Researcher: The binder covers a mostly helical surface of the Peptidase M15C domain-containing protein, where hydrophobic side chains lie among polar ones beside a few loop residues. It is a nanobody, numbered sequentially along its chain.

Target: MTLSEKQQLFTVMVANLIHWAEEHGYRLTFGEAYRTPEQAALNAKKGSGITNSLHTQRLAVDFNLFVNGQYKTNTADYLPLGEYWESLGGTWGGRFKSRPDGNHFSLEHNGVR

Starting binder: EVQLVESGGGLVQPGGSLRLSCAASGFRNFIFAMSWVRQAPGKGLEWIGRILAVGKAYYNPSLKSLVTISRDNSKNTLYLQMNSLRAEDTATYYCAKDKDGLPPGSRSIGDFDYWGQGTTVTVSS

In silico complex, binder last:
């Protein structure tokens, strides 16, 4: 699967996650989607990210979750979305051991999550 | 309306090979995990394996040397390649769409949203 084919698949997977979330009473706003290489390099210099982030390849997106109008901040609150995303073949940041990131949804590419 | 239609079944000699197809229609997008399942005459259902839209496949350990699952998302089609067929591989073969949100591992009869009608494979001299 080429990079562009993965990017197209990822985009459709995100559309399905948004629809699934709405059907189950979950409301979302976008966090970061595309990150420029310049911003990724800056984040890495500050210790807040990596230079080859999947955000730079349009293979990751962050979401903010609201349930009954309440903003959810704990990784565990995102578990139902994480499990749905994993069932499509995606990588959910809530599984990351050292720095769990429940709002991060990606498609693994070349060993990067 | 979602439809799954298997084809490619028939009579094959022991030691032979066969490729089954499953044509999917009615999905907005063909991005879901898909499985192959079989039922030998008078027996229960046996999960063969599943494949994710990204091309990663998972197999029943007892069958993994016999089978290969693939998919062509541009054609909404699933494939099951079977090699070195034996008489005990005689069965009706089904494709199925896995339920959303299921964990990794093998599947049981209640784990599928949609089923095909099946295609029959007979392995006989």
């Amino acid at each position: 699967m080429t990079l562009s084919e993965k990017q197209q698949l990822f985009t459709v997977m995100v559309a399905n996650l948004i629809h699934w979330a709405e059907e189950h009473g979950y409301r979302l706003t976008f966090g970061e989607a595309y990150r420029t290489p310049e911003q990724a390099a800056l984040n890495a210099k500050k210790g807040s990210g990596i230079t080859n982030s999947l955000h730079t390849q349009r293979l990751a997106v962050d979401f903010n979750l609201f349930v009954n109008g309440q903003y959810k901040t704990n990784t565990a609150d995102y578990l139902p979305l994480g499990e749905y995303w994993e069932s499509l073949g995606g990588t959910w940041g809530g599984r990351f051991k050292s720095r769990p990131d429940g709002n991060h949804f990606s498609l693994e590419h070349n060993g990067v999550r | 309306e979602v439809q799954l239609v298997e084809s490619g079944g028939g009579l094959v000699q022991p030691g032979g090979s066969l490729r089954l197809s499953c044509a999917a229609s009615g999905f907005r997008n063909f991005i879901f995990a898909m499985s192959w399942v079989r039922q030998a005459p008078g027996k229960g259902l046996e999960w063969i394996g599943r494949i994710l839209a990204v091309g990663k496949a998972y197999y029943n350990p007892s069958l993994k040397s016999l089978v290969t699952i693939s998919r062509d998302n541009s054609k909404n089609t699933l494939y099951l390649q079977m090699n070195s067929l034996r008489a005990e591989d005689t069965a009706t073969y089904y494709c199925a769409k896995d339920k959303d949100g299921l964990p990794p591992g093998s599947r049981s009869i209640g784990d599928f949203d949609y089923w095909g009608q099946g295609t029959t494979v007979t392995v006989s001299s």

Modeller: All the structures and outcomes we discuss are computed, not measured. Initially, the binder's CDR1 lies against target L9, V12, M13, N16 and L88. CDR2 reaches target L9 and L107, and CDR3 meets target Y84 and S87.

Researcher: The first trial is A33H/D100F. In CDR1, A33 grazes target S87, while D100 in CDR3 rests on target Y84. What happens?

Modeller: Predicted binding is weaker. H33 brushes target L88, F100 moves to target V12, and the binder shifts, breaking N29's hydrogen bond to target N16. The added bulk may not fit the original pose.

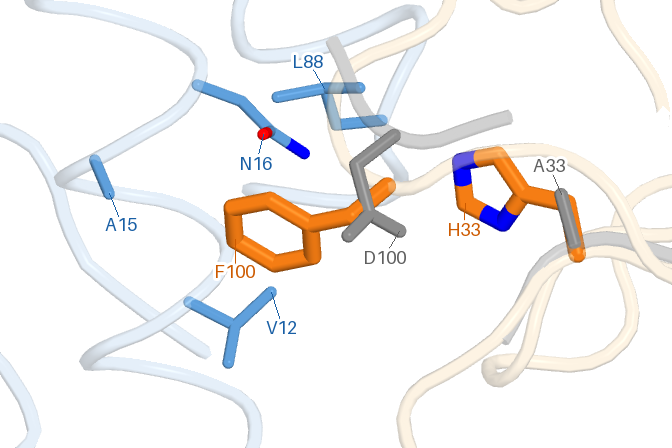
A33H/D100F near target V12, N16 and L88, with the old binder overlaid on the new pose, old side chains gray, new ones orange and target residues blue. These views use one predicted model apiece and draw its polar contacts as dashes; some don't hold up in repeat predictions, and the text doesn't count them.

Researcher: What about A53H/G101T? A53 in CDR2 touches target L9, and G101 in CDR3 makes a backbone hydrogen bond to target S87.

Modeller: The calculation strongly disfavors it. No reliable pose emerges, so I can only suggest that one or both positions lack room for a larger residue.

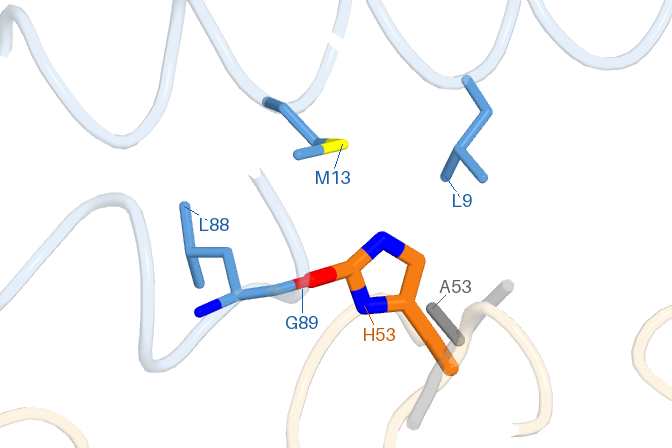
A53H with target L9, M13, L88 and G89.

Researcher: And N29W/L52Q? N29 in CDR1 touches target V12 besides bonding to N16, while L52 in CDR2 skims target S87 and G89.

Modeller: Predicted binding is about the same, so the start remains the current lead. W29 finds no stable contact, but Q52 hydrogen-bonds to the backbone of target S87 and meets L88. The binder shifts toward target E5 and Q8, where new contacts may offset those lost.

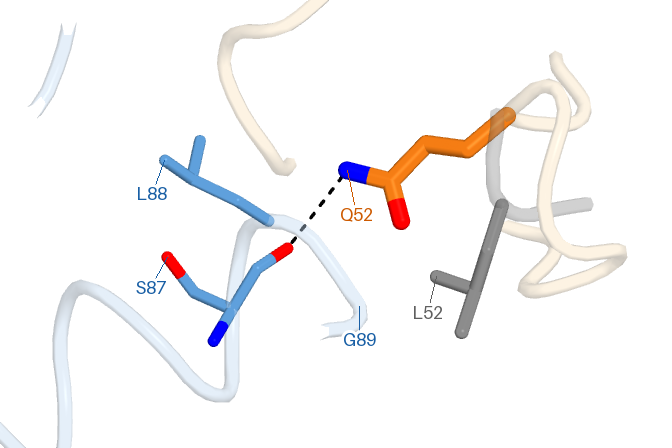
L52Q beside target S87, L88 and G89.

Researcher: L52G/A53L removes that leucine near target S87 and G89 and enlarges the alanine on target L9. How does it fare?

Modeller: It gives a large predicted loss, with no dependable pose. Glycine might loosen CDR2, or the new leucine might crowd the interface.

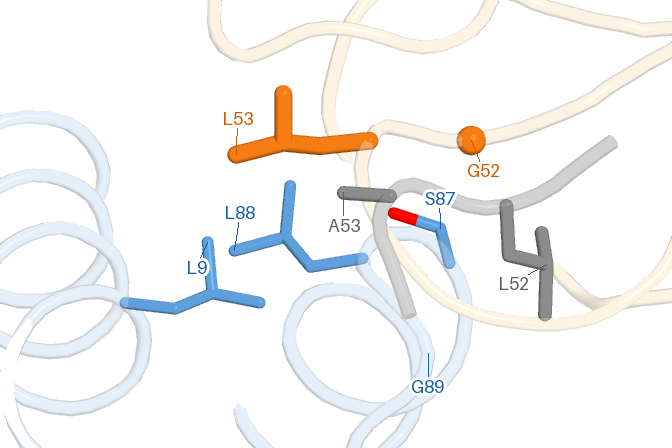
L52G/A53L with target L9, S87, L88 and G89.

Researcher: Next is I31V/V54I. I31 in CDR1 contacts target L9, V12, M13, N16 and L88, and V54 in CDR2 contacts target L107.

Modeller: This pair is favored by the calculation and becomes the current lead. V31 keeps target L9, V12 and M13, while I54 meets target L9 and G89. Binder F32 and A53 lose their packing. Valine, a carbon smaller, may sit more comfortably against the hydrophobic helix face, though either swap could be responsible.

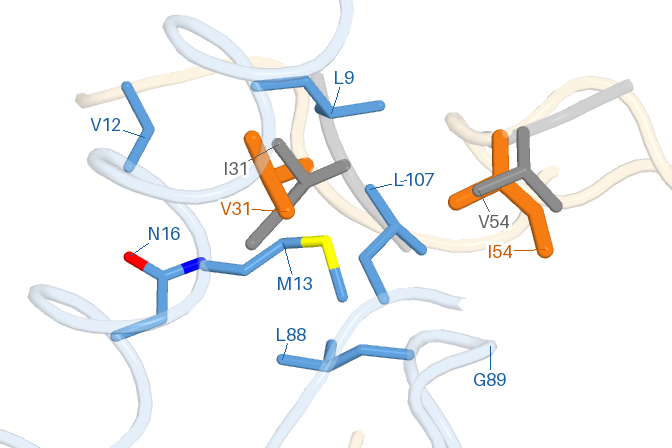
I31V/V54I among target L9, V12, M13, G89 and L107.

Researcher: From there, what does N29S/I54N do? N29 still holds target V12 and N16, and I54 lies against target L9 and G89.

Modeller: It is expected to hurt badly, and the binder cannot be placed with confidence. Serine may be too short for the hydrogen bond, while asparagine puts a polar amide in greasy surroundings.

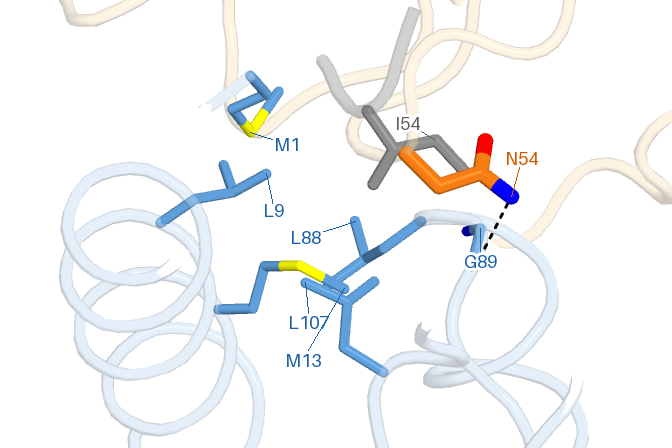
I54N near target L9, M13, G89 and L107.

Researcher: How about R28T/V31I? R28 in CDR1 just reaches target H19, and V31 sits on target L9, V12 and M13.

Modeller: That is inferior by the score. T28 has no consistent partner. I31 regains target N16 and L88, and binder F32 and A53 pack again, so the contacts don't readily explain the loss. Touching more residues need not mean fitting better.

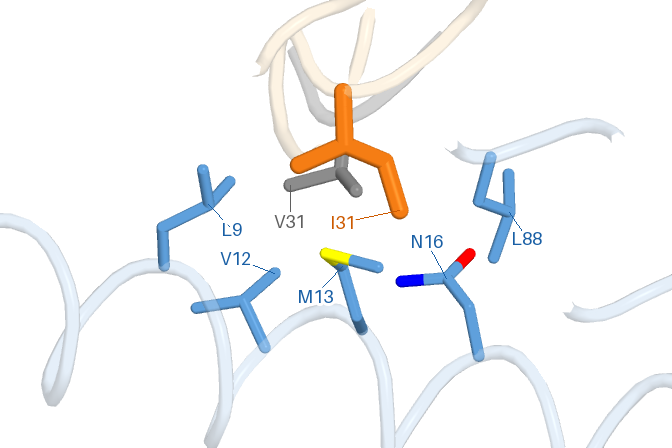
V31I against target L9, V12, M13, N16 and L88.

Researcher: Then A53F/D100F. In the current lead, A53 only brushes target M1 and L9, as D100 does target Y84.

Modeller: Predicted binding is much weaker. F53 spreads over target L9, V12, M13 and L88, and F100 meets target W20 and Y84. Although R28 gains a salt bridge to target E23, V31 loses target V12 and M13. The ring at 53 may be displacing CDR1 from its patch.

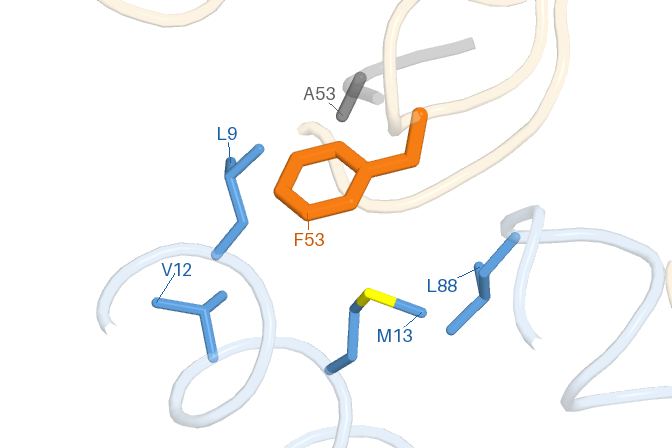
A53F with target L9, V12, M13 and L88.

Researcher: What of V31F/L102S? V31 covers target L9, V12 and M13, while L102 in CDR3 grazes target S87.

Modeller: The calculation disfavors it. F31 adds target N16 and L88, S102 stays marginal, and I54 gains a backbone hydrogen bond to target L88. However, N29 comes off target V12, perhaps because the ring changes how CDR1 sits.

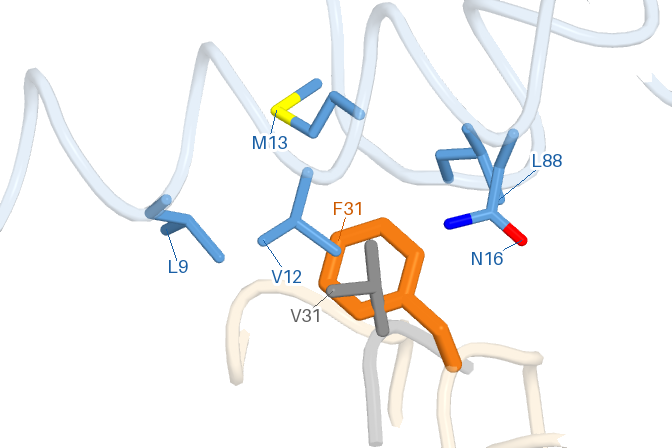
V31F against target L9, V12, M13, N16 and L88.

Researcher: V31L/G101L changes the same valine, along with the glycine whose backbone bonds to target S87. What is the result?

Modeller: A large predicted loss. The binder shifts, with L31 on target Q8 and L9 and L101 on target V12, and N29 loses its hold on target V12 and N16. The leucines probably cannot both fit the earlier arrangement.

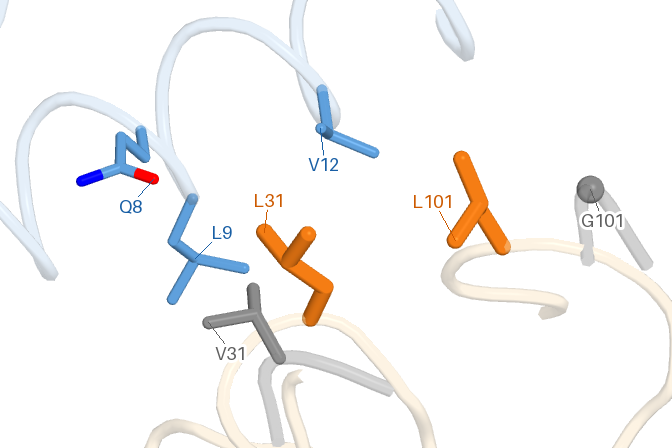
V31L/G101L near target Q8, L9 and V12, with the old binder overlaid on the new pose.

Researcher: And N29R/V31I, changing the asparagine on target V12 and N16 and the valine on target L9, V12 and M13?

Modeller: It is far inferior by the score. R29 keeps target V12 but lacks the hydrogen bond, and I31 trades target M13 for N16. Arginine may be too long to reproduce the short amide's geometry.

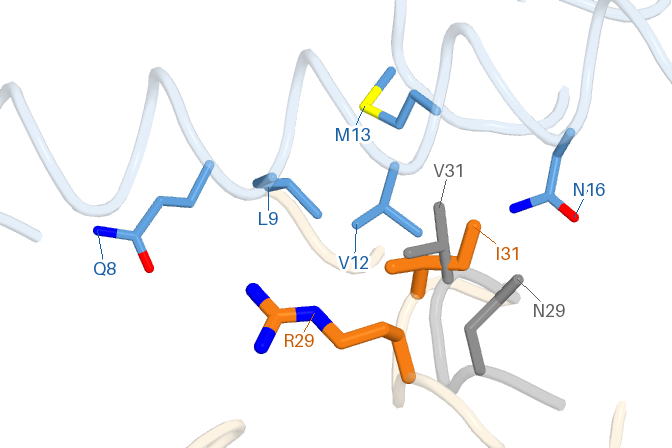
N29R/V31I with target Q8, L9, V12, M13 and N16.

Researcher: Suppose the pair is V31I/G101L, again starting from V31 on that hydrophobic patch and G101 bonded to target S87.

Modeller: This is strongly disfavored by the calculation. Both new side chains settle on target V12 in a shifted pose, N29 loses its contacts, and I54 leaves target L9. The similar shift in both G101L trials suggests that this leucine moves the binder, although neither isolates it.

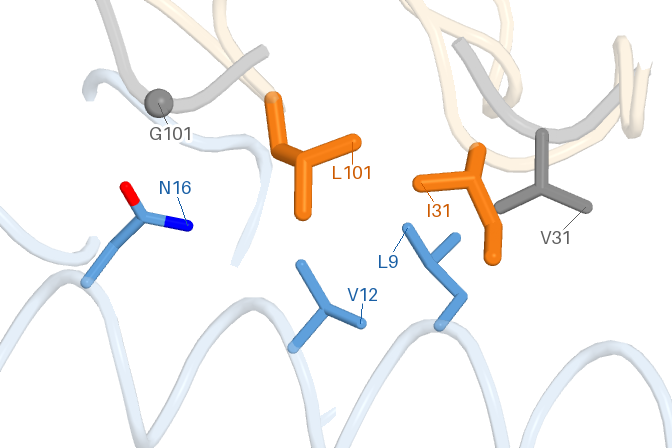
V31I/G101L near target L9, V12 and N16, with the old binder overlaid on the new pose.

Researcher: D100E/L102T lies entirely in CDR3, where D100 lightly touches target Y84 and L102 skims target S87. How does it compare?

Modeller: Predicted binding is stronger, and both swaps join the current lead. E100 packs against target Y84, despite the like charge of target E23 nearby. T102 remains peripheral, while binder P104 settles onto target E86 and S87. Glutamate's extra reach, the smaller threonine, or both may seat the loop better.

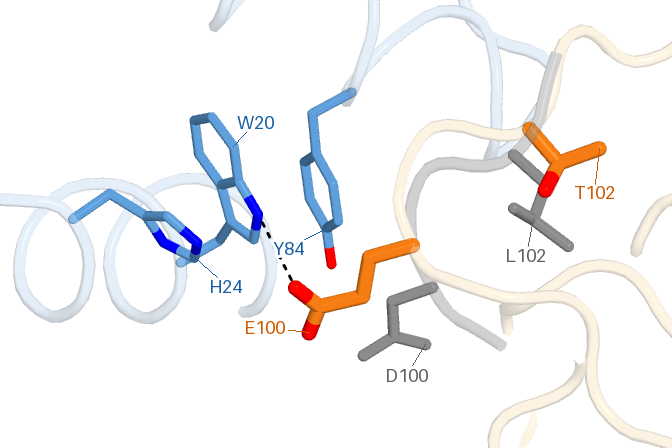
D100E/L102T with target W20, H24 and Y84.

Researcher: What about N29K/L52I? N29 retains target V12 and N16, and L52 lies loosely by target S87, L88 and G89.

Modeller: The predicted loss is large, with no trustworthy pose to inspect. Lysine may fail to replace the amide's hydrogen bond, and isoleucine's branching near the backbone could disturb CDR2.

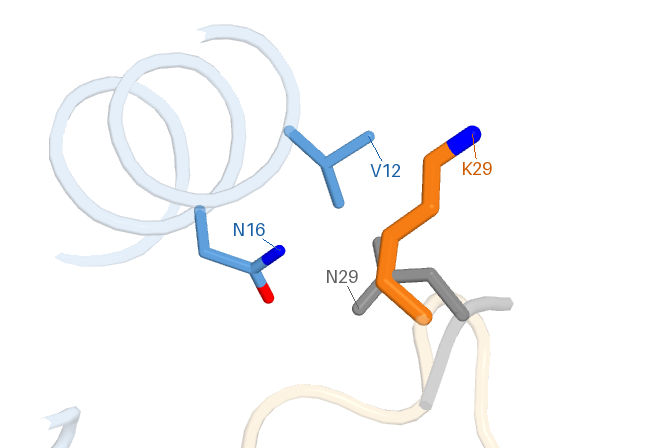
N29K beside target V12 and N16.

Researcher: Next comes R28S/E100S. R28 brushes target H19, while E100 rests on target Y84 close to E23.

Modeller: Those swaps are expected to hurt. S28 makes no lasting contact, and S100 still touches target Y84. Removing the charge repulsion is evidently not enough, perhaps because the longer side chains cover the surface better.

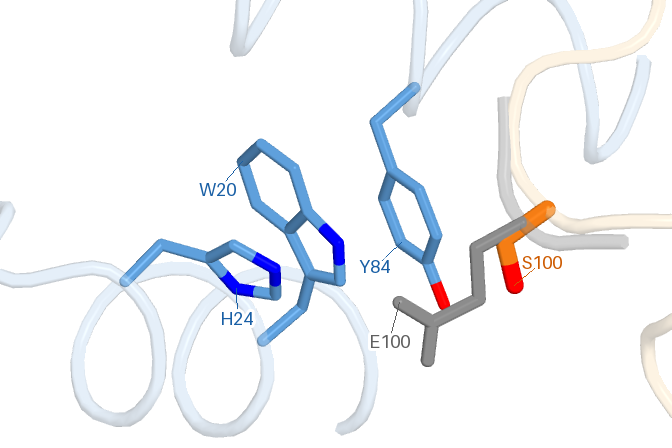
E100S near target W20, H24 and Y84.

Researcher: And A53W/G101H? A53 is now back on target L9, and G101 only grazes target Y84 and S87.

Modeller: Predicted binding is far weaker. W53 takes target L9, V12 and M13, V31 loses target L9 and V12, and H101 finds no steady partner. As with phenylalanine, a ring at 53 seems to compete with CDR1.

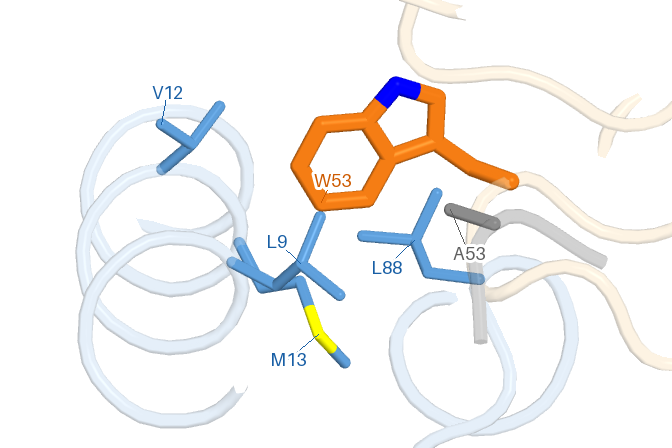
A53W against target L9, V12, M13 and L88.

Researcher: How does R28L/P104H do? R28 has its light contact with target H19, and P104 in CDR3 lies on target E86 and S87.

Modeller: The calculation heavily disfavors it. L28 holds nothing consistently, H104 exchanges the packing for a hydrogen bond to the backbone of target E86, and V31 leaves target L9. Proline's rigidity may have been supporting CDR3.

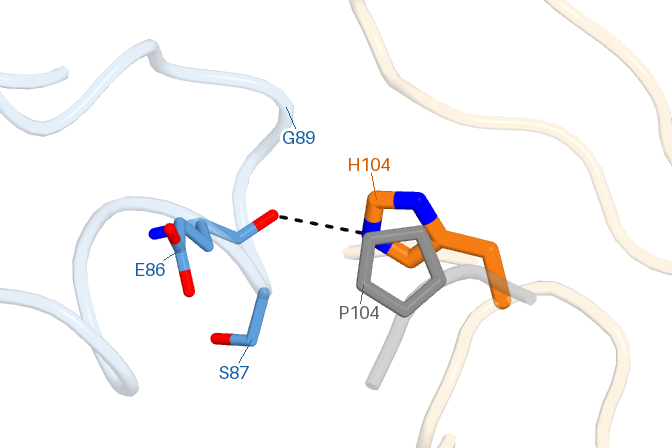
P104H beside target E86, S87 and G89.

Researcher: Consider A33V/I54V. A33 scarcely reaches target S87, and I54 now contacts target L9 and L107.

Modeller: That brings a predicted gain and becomes the current lead. V33 packs against target L88, and V54 against target M13, G89 and L107. The backbones of A53 and V54 both hydrogen-bond to that of target L88, and V31's backbone bonds to target N16. Adding bulk at 33 while trimming 54 may let the main chains approach closely enough to pair.

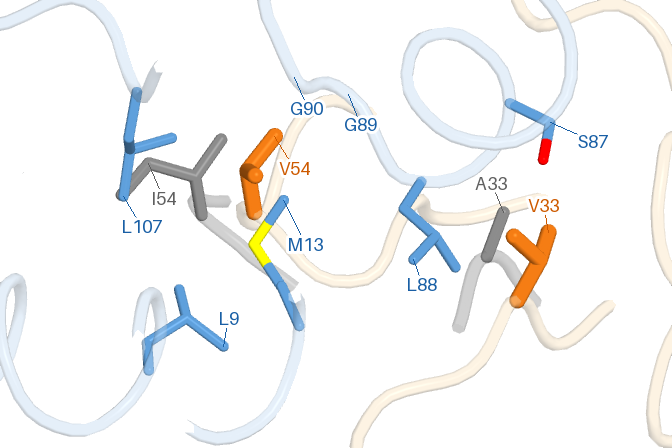
A33V/I54V among target M13, S87, L88, G89 and L107.

Researcher: What happens with F32Y/V54I? F32 in CDR1 skims target L88, while V54 has that backbone bond and touches target M13, G89 and L107.

Modeller: It is much inferior by the score. Y32 packs against target L88, and I54 returns to target L9 and L107. The backbone bonds to target L88 and N16 disappear. Isoleucine appeared in earlier leads but may obstruct this closer fit, and the tyrosine could also contribute.

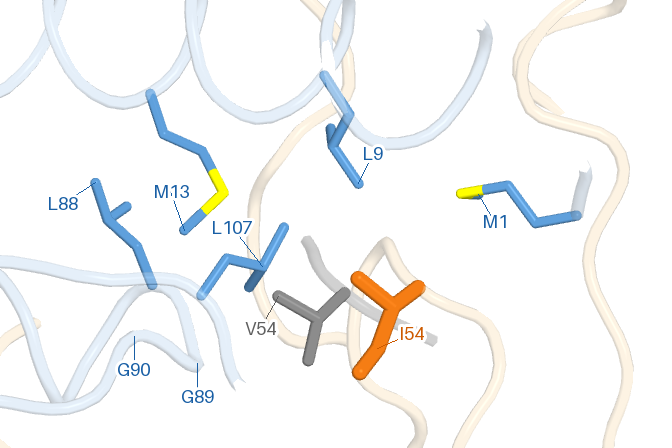
V54I near target L9, M13, L88, G89 and L107.

Researcher: Which design ranks highest overall?

Modeller: The one carrying I31V/A33V/D100E/L102T, with position 54 back at its starting valine. Its predicted binding is far stronger than the start's, and its interface is modelled with confidence.

Final binder: EVQLVESGGGLVQPGGSLRLSCAASGFRNFVFVMSWVRQAPGKGLEWIGRILAVGKAYYNPSLKSLVTISRDNSKNTLYLQMNSLRAEDTATYYCAKDKEGTPPGSRSIGDFDYWGQGTTVTVSS

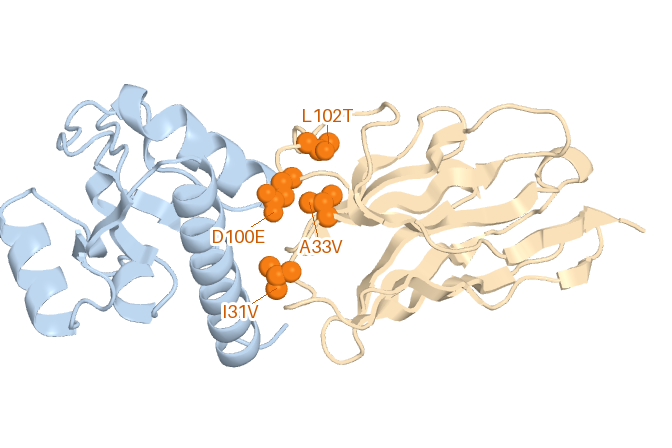
The whole final complex, with the target pale blue, the binder pale orange and side chains that differ from the start as orange spheres.

Researcher: So what does this target want from a binder?

Modeller: The swaps came in pairs, so individual preferences are inferences. The predictions favor compact hydrophobic residues at the center: V31 on target L9, V12 and M13, V33 and L52 on target L88, and A53 and V54 small enough for backbone pairing with that same leucine. Around them, they favor N29's amide bonded to target N16, R28 by target H19, E100 on target Y84 with T102 alongside in the loop, and P104 on target S87.

They disfavor enlarging 31, 53 or glycine 101, even when that adds contacts. Replacing N29 breaks even at best, and replacing R28 or P104 accompanies predicted losses. Overall, the predictions favor side chains that let the loops lie close to the target without displacing one another.